# A nanobody against the ribonuclease P protein of Aeromonas hydrophila

The target is the protein component of ribonuclease P from Aeromonas hydrophila subsp. hydrophila: MPTQHTFSRELRLLTPEHFKRVFAEPVRAASPQITLLACPNTLEHPRLGLAVPKKALKRAVWRNRVKRVVRESFRLNQANLPAIDIVVIAKAGVKEMDNEELFKLLEKLWRTLSRRCNG

The starting binder is a nanobody (VHH) of 121 residues: QVQLQESGGGLVQAGGSLRLSCAASGRTDSIYAMGWFRQAPGKEREFVAAILLSDGLTNYADSVKGRFTISRDNAKNTVYLQMNSLKPEDTAVYYCAAASFGRPLANADYWGQGTQVTVSS

Folding the sequences together gives this model.
Amino acid sequence: MPTQHTFSRELRLLTPEHFKRVFAEPVRAASPQITLLACPNTLEHPRLGLAVPKKALKRAVWRNRVKRVVRESFRLNQANLPAIDIVVIAKAGVKEMDNEELFKLLEKLWRTLSRRCNG
Amino acid sequence: QVQLQESGGGLVQAGGSLRLSCAASGRTDSIYAMGWFRQAPGKEREFVAAILLSDGLTNYADSVKGRFTISRDNAKNTVYLQMNSLKPEDTAVYYCAAASFGRPLANADYWGQGTQVTVSS
Repeated sequence: MPTQHTFSRELRLLTPEHFKRVFAEPVRAASPQITLLACPNTLEHPRLGLAVPKKALKRAVWRNRVKRVVRESFRLNQANLPAIDIVVIAKAGVKEMDNEELFKLLEKLWRTLSRRCNG
Repeated sequence: QVQLQESGGGLVQAGGSLRLSCAASGRTDSIYAMGWFRQAPGKEREFVAAILLSDGLTNYADSVKGRFTISRDNAKNTVYLQMNSLKPEDTAVYYCAAASFGRPLANADYWGQGTQVTVSS
């Protein structure tokens, strides 16, 4: 059982089938800038997948920043998340947010997602 | 409230097979995952297998992969553990567990009373 905030391969959605399961009938938490989709898993921890499309964020530096912030936020919050597979979908509005704003948004969204997974 | 009732345990020779059942009753609409843990004397309870009731996704401990199969019958609110090629090391009390959405089975909401499986040489 992990006792630290790490982000190893077992915490990632890696295959198209992993993503397909999430997209089938997801629990949803969203803002204008970011949508979270989730489904239950059979593990003892959450997993994270990223969807940061070029259509939403045309420049690689924008996409890489969002990915980095999302991964770090997940790493720091994973102990408070249920055993769910989560896809984070970035939308164009995220480029207008600085890192502090994005971290605060993600913390709110993790809480909303967890609440909606409970019912 | 959910009640879990295990059955199918017993004594079997090494190399043999057993099929465990776990029937859930009560307010079962809150259950999203079911699975099996086992505990041998003097050891900690360990994970064996899990299944999601929604789509049938499974997970197995490395020690049982290829030998044990978990399955479900949602109409009967029952999960099964088919145990093949049994070894003396599989001797344990097997517990059924059931969990609400997103709760890891190690911290499951509901646990059965356990059924003894004994594998003799």

Numbering runs sequentially along each chain and follows no antibody scheme. Every structure and every effect on binding described here is predicted by computer, not measured.

The site on the target includes helical Arg21 and Cys117, strand residue Val27, the stretch from Pro40 to Glu44, and Ala83 in a loop. The binder's CDR2 lies against target Arg21 and Pro40 to Thr42, while its CDR3 meets Val27, Pro40, Glu44, Ala83 and Cys117. Each variant carries edits to the binder and is compared with the parent, the best design up to that point.

## CDR3 and CDR2 around the target's Pro40

The first variant combines F101Q and L105I. Binder Phe101 packs against target Val27, Pro40 and Cys117, while Leu105 only grazes target Glu44. The modelled interface deteriorates sharply, and no reliable pose emerges. A polar amide is probably a poor substitute for a ring on this nonpolar patch, though the isoleucine may also contribute.

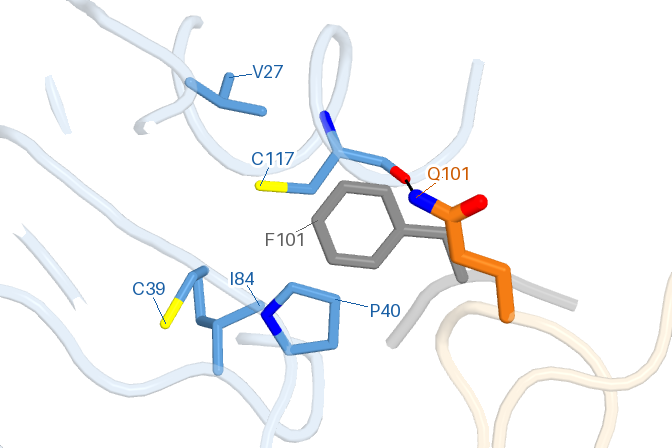
F101Q beside target Val27, Pro40 and Cys117, with the old side chain in gray, the new one in orange and target residues in blue. Throughout, dashed lines are the polar contacts of just the one model drawn; the discussion ignores those that don't recur across predictions.

N59I and G102Y alter two hydrogen-bonding positions: binder Asn59 bonds to the backbone of target Thr42, and Gly102 pairs backbone to backbone with target Ala83. The pair is predicted to impair binding severely, leaving the placement uncertain. Isoleucine has no side-chain group for hydrogen bonding, and tyrosine may crowd the close approach that glycine allows.

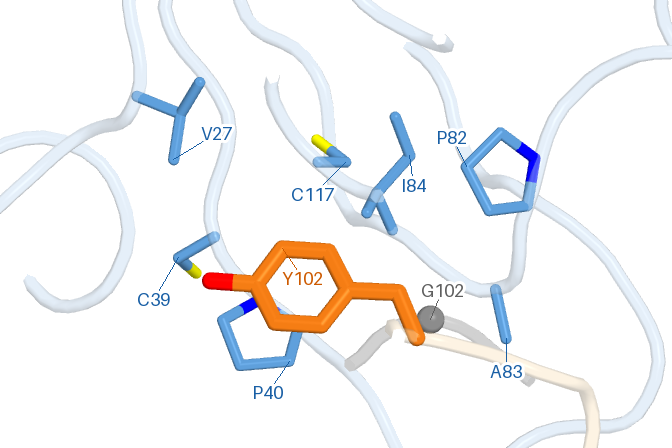
G102Y near target Pro82, Ala83 and Ile84.

Next come L52F and P104I. Binder Leu52 rests on target Pro40, Asn41 and Thr42, and Pro104 on target Glu44 and Ala83. Here the modelled interface deteriorates greatly, with no trustworthy pose. Both replacements are nonpolar, so shape is the likelier problem: the ring may be too large, or CDR3 may miss proline's rigidity.

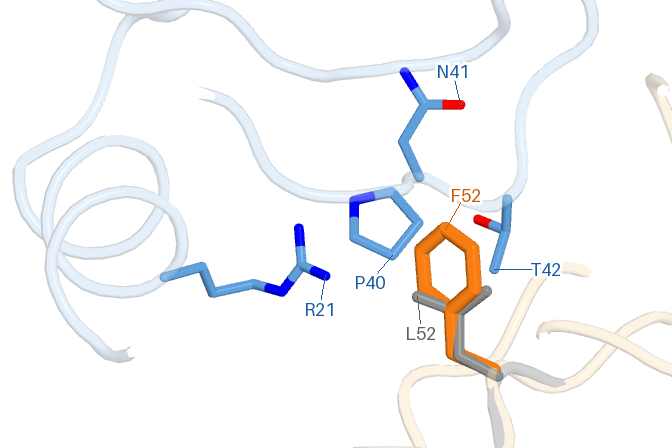
L52F laid onto the parent's pose, with target Arg21, Pro40, Asn41 and Thr42.

L52Q changes the same leucine, and D55F replaces the binder aspartate that forms a salt bridge with target Arg21. Together they are predicted to impair binding heavily, and the nanobody finds no settled position. Phenylalanine cannot sustain the charge pair, which offers one explanation, but the glutamine's share is unknown.

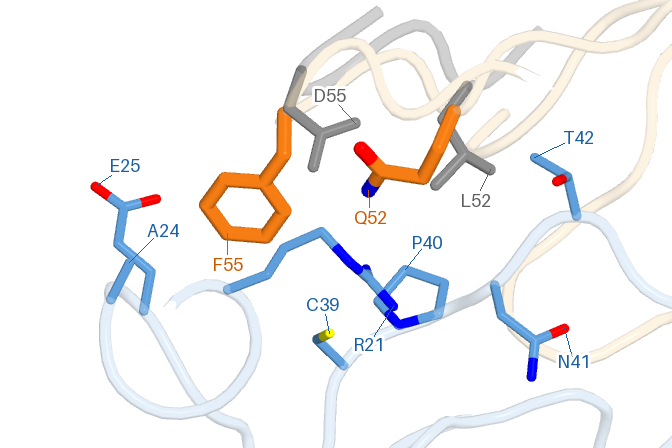
L52Q and D55F near target Arg21, Pro40, Asn41 and Thr42.

F101L and P104Q edit the binder ring on target Val27, Pro40 and Cys117 and the proline on Glu44 and Ala83. The modelled interface deteriorates so much that no contacts can be assigned. Leucine keeps the nonpolar character but loses the flat face, while glutamine may loosen the loop.

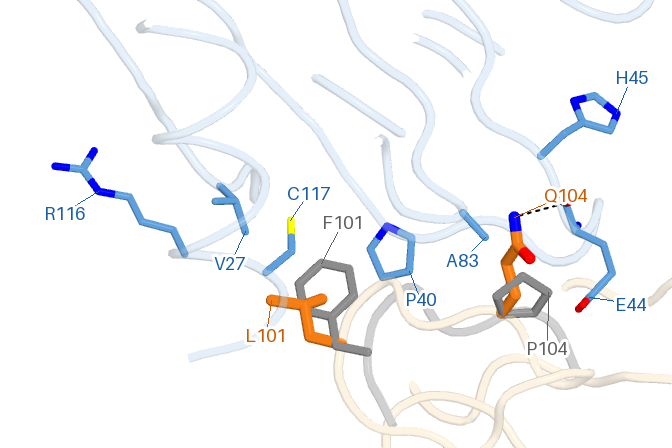
F101L and P104Q with target Val27, Pro40, Glu44, Ala83 and Cys117.

F101Y changes that ring again, alongside A106S, where the binder alanine's backbone hydrogen-bonds to target Glu44. The modelled interface improves, and this variant becomes the parent. Tyr101 retains the packing on target Val27, Pro40 and Cys117, and Ser106 bonds to Glu44 through its side chain. A hydroxyl suits a carboxylate, so the gain may come from adding that bond while preserving the ring, though neither edit is tested alone.

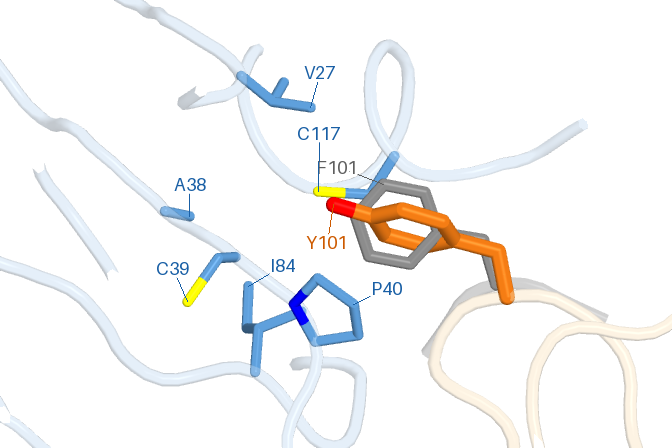
F101Y against target Val27, Cys39, Pro40 and Cys117.

## The target's Thr42, Glu44 and Ala83

On the new parent, L52H replaces the binder leucine on target Pro40, Asn41 and Thr42, and L105R replaces the one that brushes Glu44. A large impairment of binding is predicted, with no dependable pose. Arginine near glutamate looks attractive on paper, but any benefit is outweighed, perhaps because histidine fits poorly at 52.

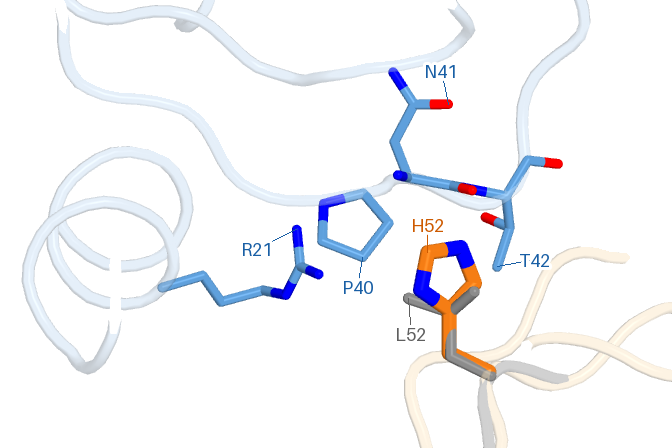
L52H superimposed on the parent's pose, beside target Arg21, Pro40, Asn41 and Thr42.

A50H and G102K enlarge two small binder residues. Ala50 makes only marginal contact with target Thr42, and Gly102 holds the backbone bond to Ala83. The modelled interface deteriorates drastically and the pose is unresolved. Either position may lack room for the added atoms.

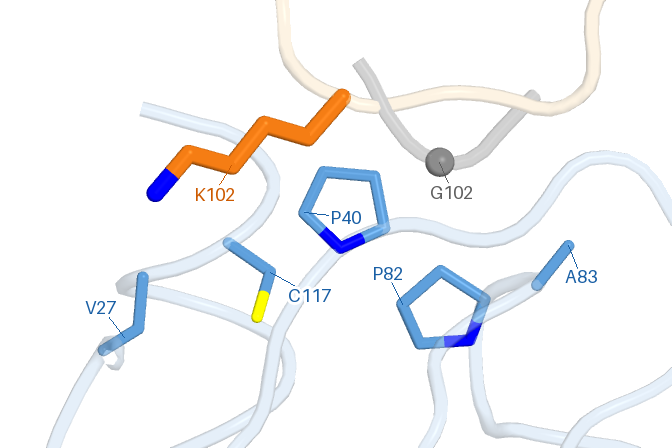
G102K near target Pro40, Pro82 and Ala83.

G102D and P104T change the binder glycine paired with target Ala83 and the proline that, in this parent, packs on Glu44. This combination is predicted to impair binding greatly and yields no credible complex. Glycine and proline both have unusual backbone preferences, so replacing them together may reshape CDR3.

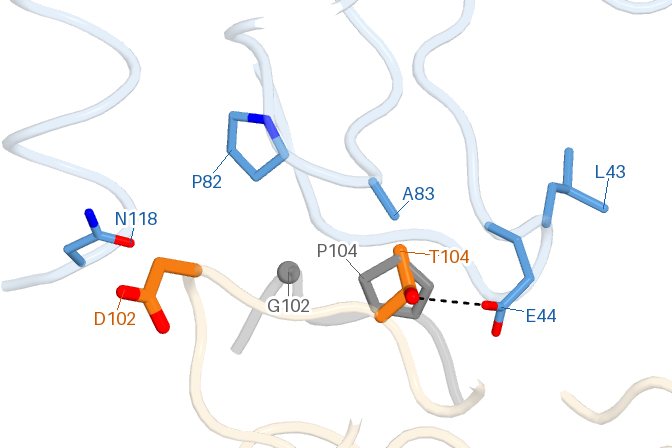
P104T and G102D near target Leu43, Glu44, Pro82 and Ala83.

## Side chains facing the target's Arg21 and Pro40

L52M and Y101V act on both binder residues that cover target Pro40, with Leu52 also touching Asn41 and Thr42, and Tyr101 touching Val27 and Cys117. The modelled interface deteriorates steeply, with no reliable placement. Methionine is a fairly mild change, so suspicion falls on valine, which is probably too short to span the patch.

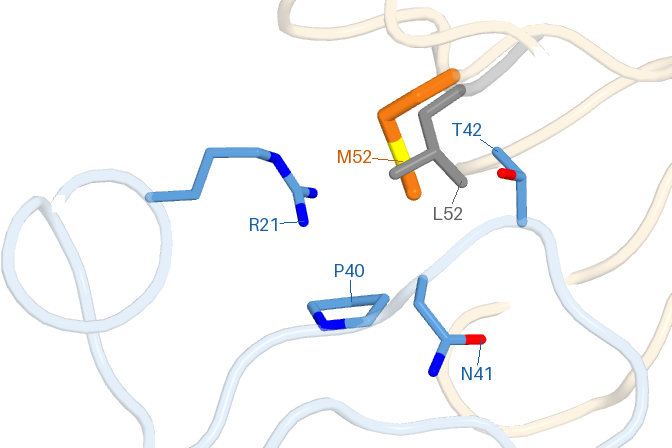
L52M with target Arg21, Pro40, Asn41 and Thr42.

D55N and L57G concern the binder's salt bridge to target Arg21 and the leucine packed against Arg21 and Thr42. They are predicted to impair binding severely, and the pose becomes uncertain. Asparagine lacks the charge and glycine lacks a side chain, so the target arginine plausibly loses both its ionic partner and its nonpolar support.

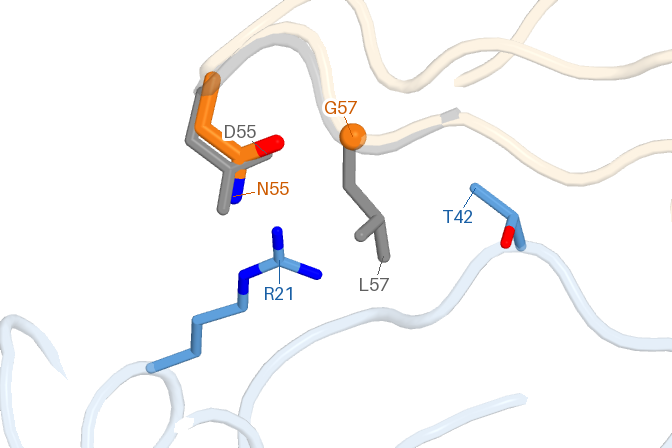
L57G and D55N beside target Arg21 and Thr42.

N59D alters the binder amide bonded to the backbone of target Thr42, while Y101L alters the ring on Val27, Pro40 and Cys117. A large deterioration of the modelled interface follows, without a trustworthy pose. Aspartate cannot donate a side-chain hydrogen bond, and leucine may again cover the patch less well than a ring.

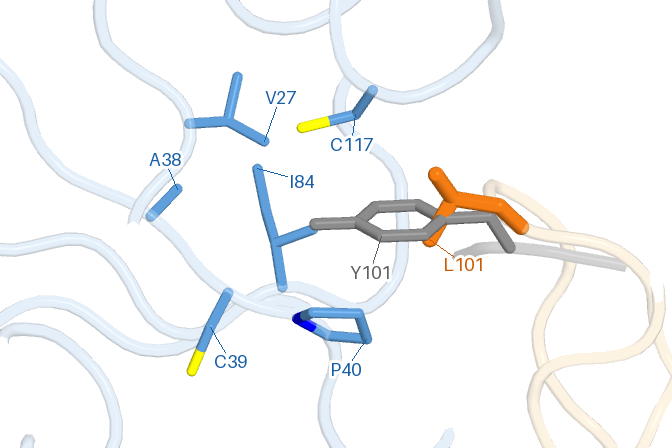
Y101L near target Val27, Cys39, Pro40 and Cys117.

L52S is paired with S54R. Binder Leu52 packs on target Pro40, Asn41 and Thr42, whereas Ser54 has no steady contact. The modelled interface improves greatly, and both edits pass into a new parent. Ser52 barely reaches target Thr42, but Arg54 lies on Cys39 and Pro40 and hydrogen-bonds to the backbone of Arg21 and Glu25. Binder Asn59 gains packing on target Leu43, while Leu57 loses Thr42.

The long arginine offers a nonpolar stem for packing and a tip that donates to backbone carbonyls, apparently outweighing its closeness to the like charge of target Arg21. Serine, smaller than the other residues tried at 52, may make room for it, although the two edits are never separated.

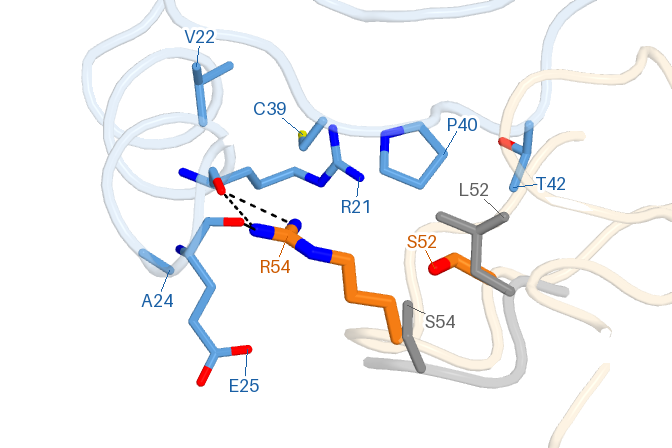
S54R and L52S with target Arg21, Glu25, Cys39, Pro40 and Thr42.

## The CDR3 contacts and their neighbors

Y101F removes the hydroxyl from a binder ring that now packs on target Val27, Cys39, Pro40 and Cys117. With it comes N107E, at a position without steady target contact. The variant is predicted to impair binding greatly. Phe101 loses Cys39, Glu107 stays free of the target, and binder Arg54 loses its bond to the backbone of target Arg21. These small changes do not fully explain so large an effect.

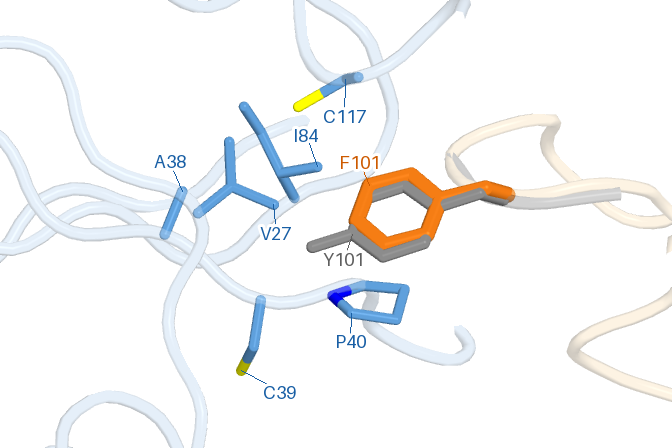
Y101F beside target Val27, Cys39, Pro40 and Cys117.

The same tyrosine edit, Y101F, is next joined by P104R, replacing the binder proline on target Glu44. The modelled interface deteriorates sharply. Yet Phe101 keeps the patch and adds target Ile84, and Arg104 bonds to the backbone of Glu44, Gln78 and Leu81 while packing on Glu44 and Ala83. Binder Arg54 moves away from target Arg21's charge but loses Cys39. The contacts give no clear reason, though losing the hydroxyl or proline's rigidity may be costly.

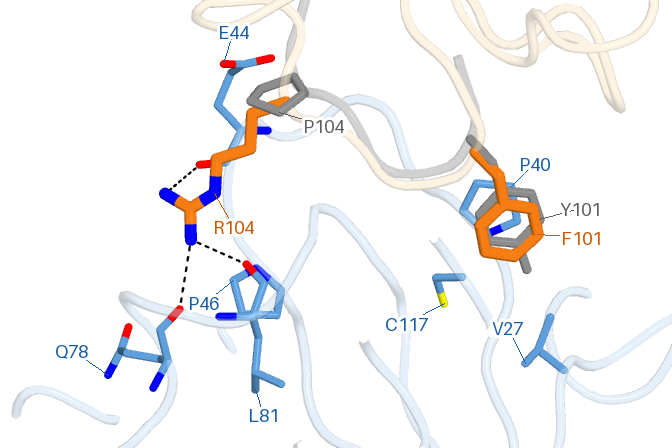
Y101F and P104R with target Val27, Pro40, Glu44, Gln78 and Leu81.

Y101F then accompanies G102A, so the binder's ring on the Pro40 patch and its glycine bonded to target Ala83 change together. Predicted binding is heavily impaired. Ala102 keeps the backbone bond, but Phe101 loses target Cys39 and binder Arg54 loses Pro40. The recurring losses with Y101F suggest that tyrosine helps hold this arrangement, though a second edit is always present.

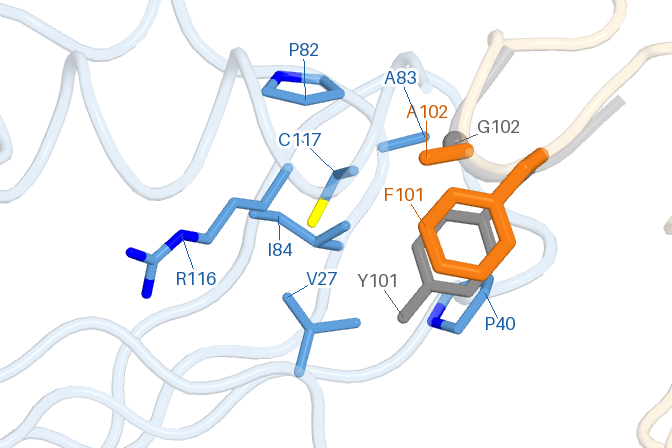
Y101F and G102A near target Val27, Pro40, Pro82, Ala83 and Cys117.

A33I changes a CDR1 residue with no steady contact, and P104R again replaces the proline on target Glu44. The modelled interface deteriorates, though less steeply than in the preceding variant. Binder Ile33 and Leu57 gain packing on target Thr42, and Arg104 bonds to the backbone of Glu44, Gln78 and Leu81. Meanwhile, binder Arg54 loses target Pro40 and Tyr101 loses Cys39, suggesting that new contacts at the edges come at the center's expense.

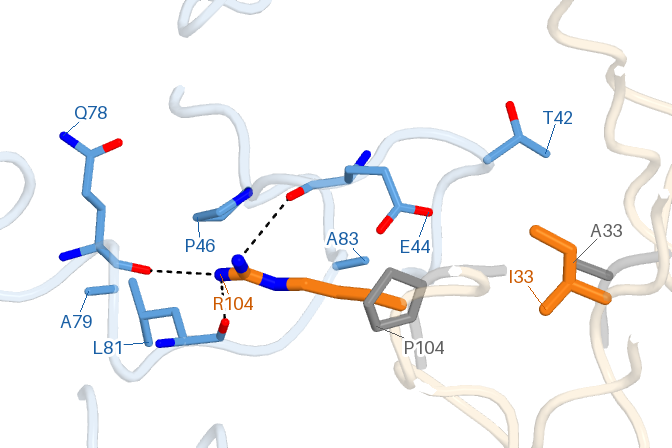
P104R and A33I with target Thr42, Glu44, Gln78 and Leu81.

D29S edits another CDR1 residue without steady contact, while G102A adds a methyl at the binder's backbone link to target Ala83. The pair is predicted to impair binding greatly. Ser29 remains free, and Ala102 keeps the bond and touches target Pro82. Binder Leu57 regains target Thr42, but Tyr101 loses Cys39. Even a methyl may shift CDR3, although an indirect effect of D29S remains possible.

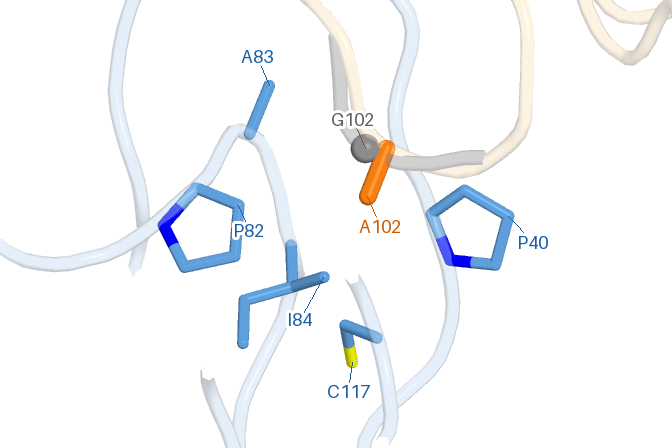
G102A beside target Pro82, Ala83 and Ile84.

L57V shortens the binder leucine now packed on target Arg21 and Asn41, and Y101E replaces the ring on Val27, Cys39, Pro40 and Cys117. The modelled interface deteriorates severely, leaving no reliable pose. Burying a carboxylate on a nonpolar patch is probably expensive, and valine may fall short of its partners.

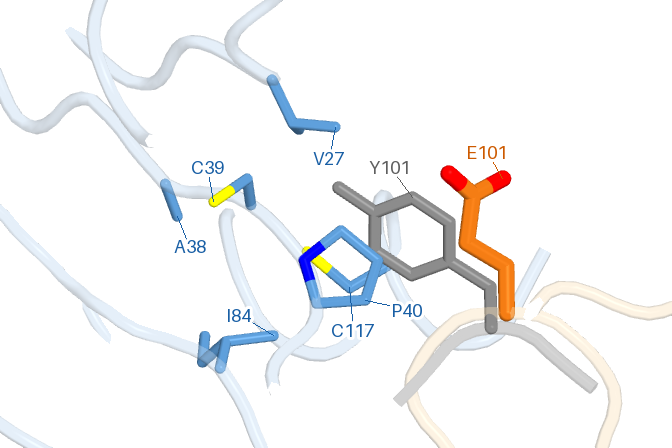
Y101E near target Val27, Cys39, Pro40 and Cys117.

## The whole interface

The best design carries L52S, S54R, F101Y and A106S: QVQLQESGGGLVQAGGSLRLSCAASGRTDSIYAMGWFRQAPGKEREFVAAISLRDGLTNYADSVKGRFTISRDNAKNTVYLQMNSLKPEDTAVYYCAAASYGRPLSNADYWGQGTQVTVSS

It is predicted to bind far better than the starting nanobody, with moderate confidence in the modelled interface.

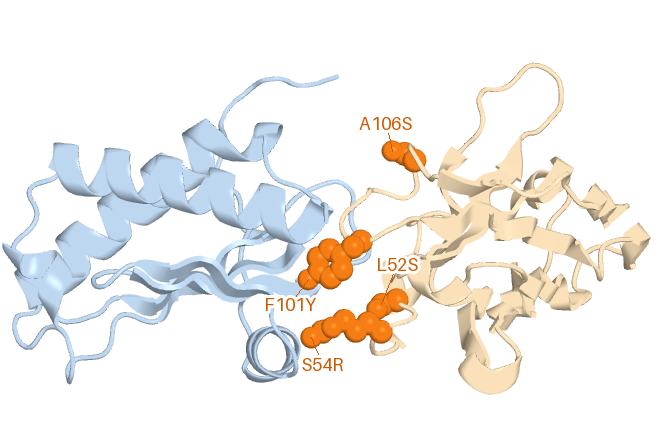
The final complex, with the target in pale blue, the binder in pale orange and side chains that differ from the start as orange spheres.

Because the edits come in pairs, preferences at single positions remain inferences. The predictions favor an aromatic residue at binder position 101, preferably tyrosine, over target Val27, Cys39, Pro40 and Cys117. They also favor arginine at 54, packing on Cys39 and Pro40 and bonding to the backbone of Arg21 and Glu25, together with a small serine at 52.

Around this center, the favored binder keeps an acid at 55 and leucine at 57 for target Arg21, and asparagine at 59 for the backbone of Thr42. Glycine at 102 pairs with target Ala83, while proline at 104 and a hydroxyl at 106 engage Glu44.

The predictions argue against nonaromatic residues at 101, any side chain at 102, replacing Pro104 and removing the charge at 55. They also discourage adding peripheral contacts that disturb how binder Arg54 and Tyr101 sit on the target's Cys39 and Pro40.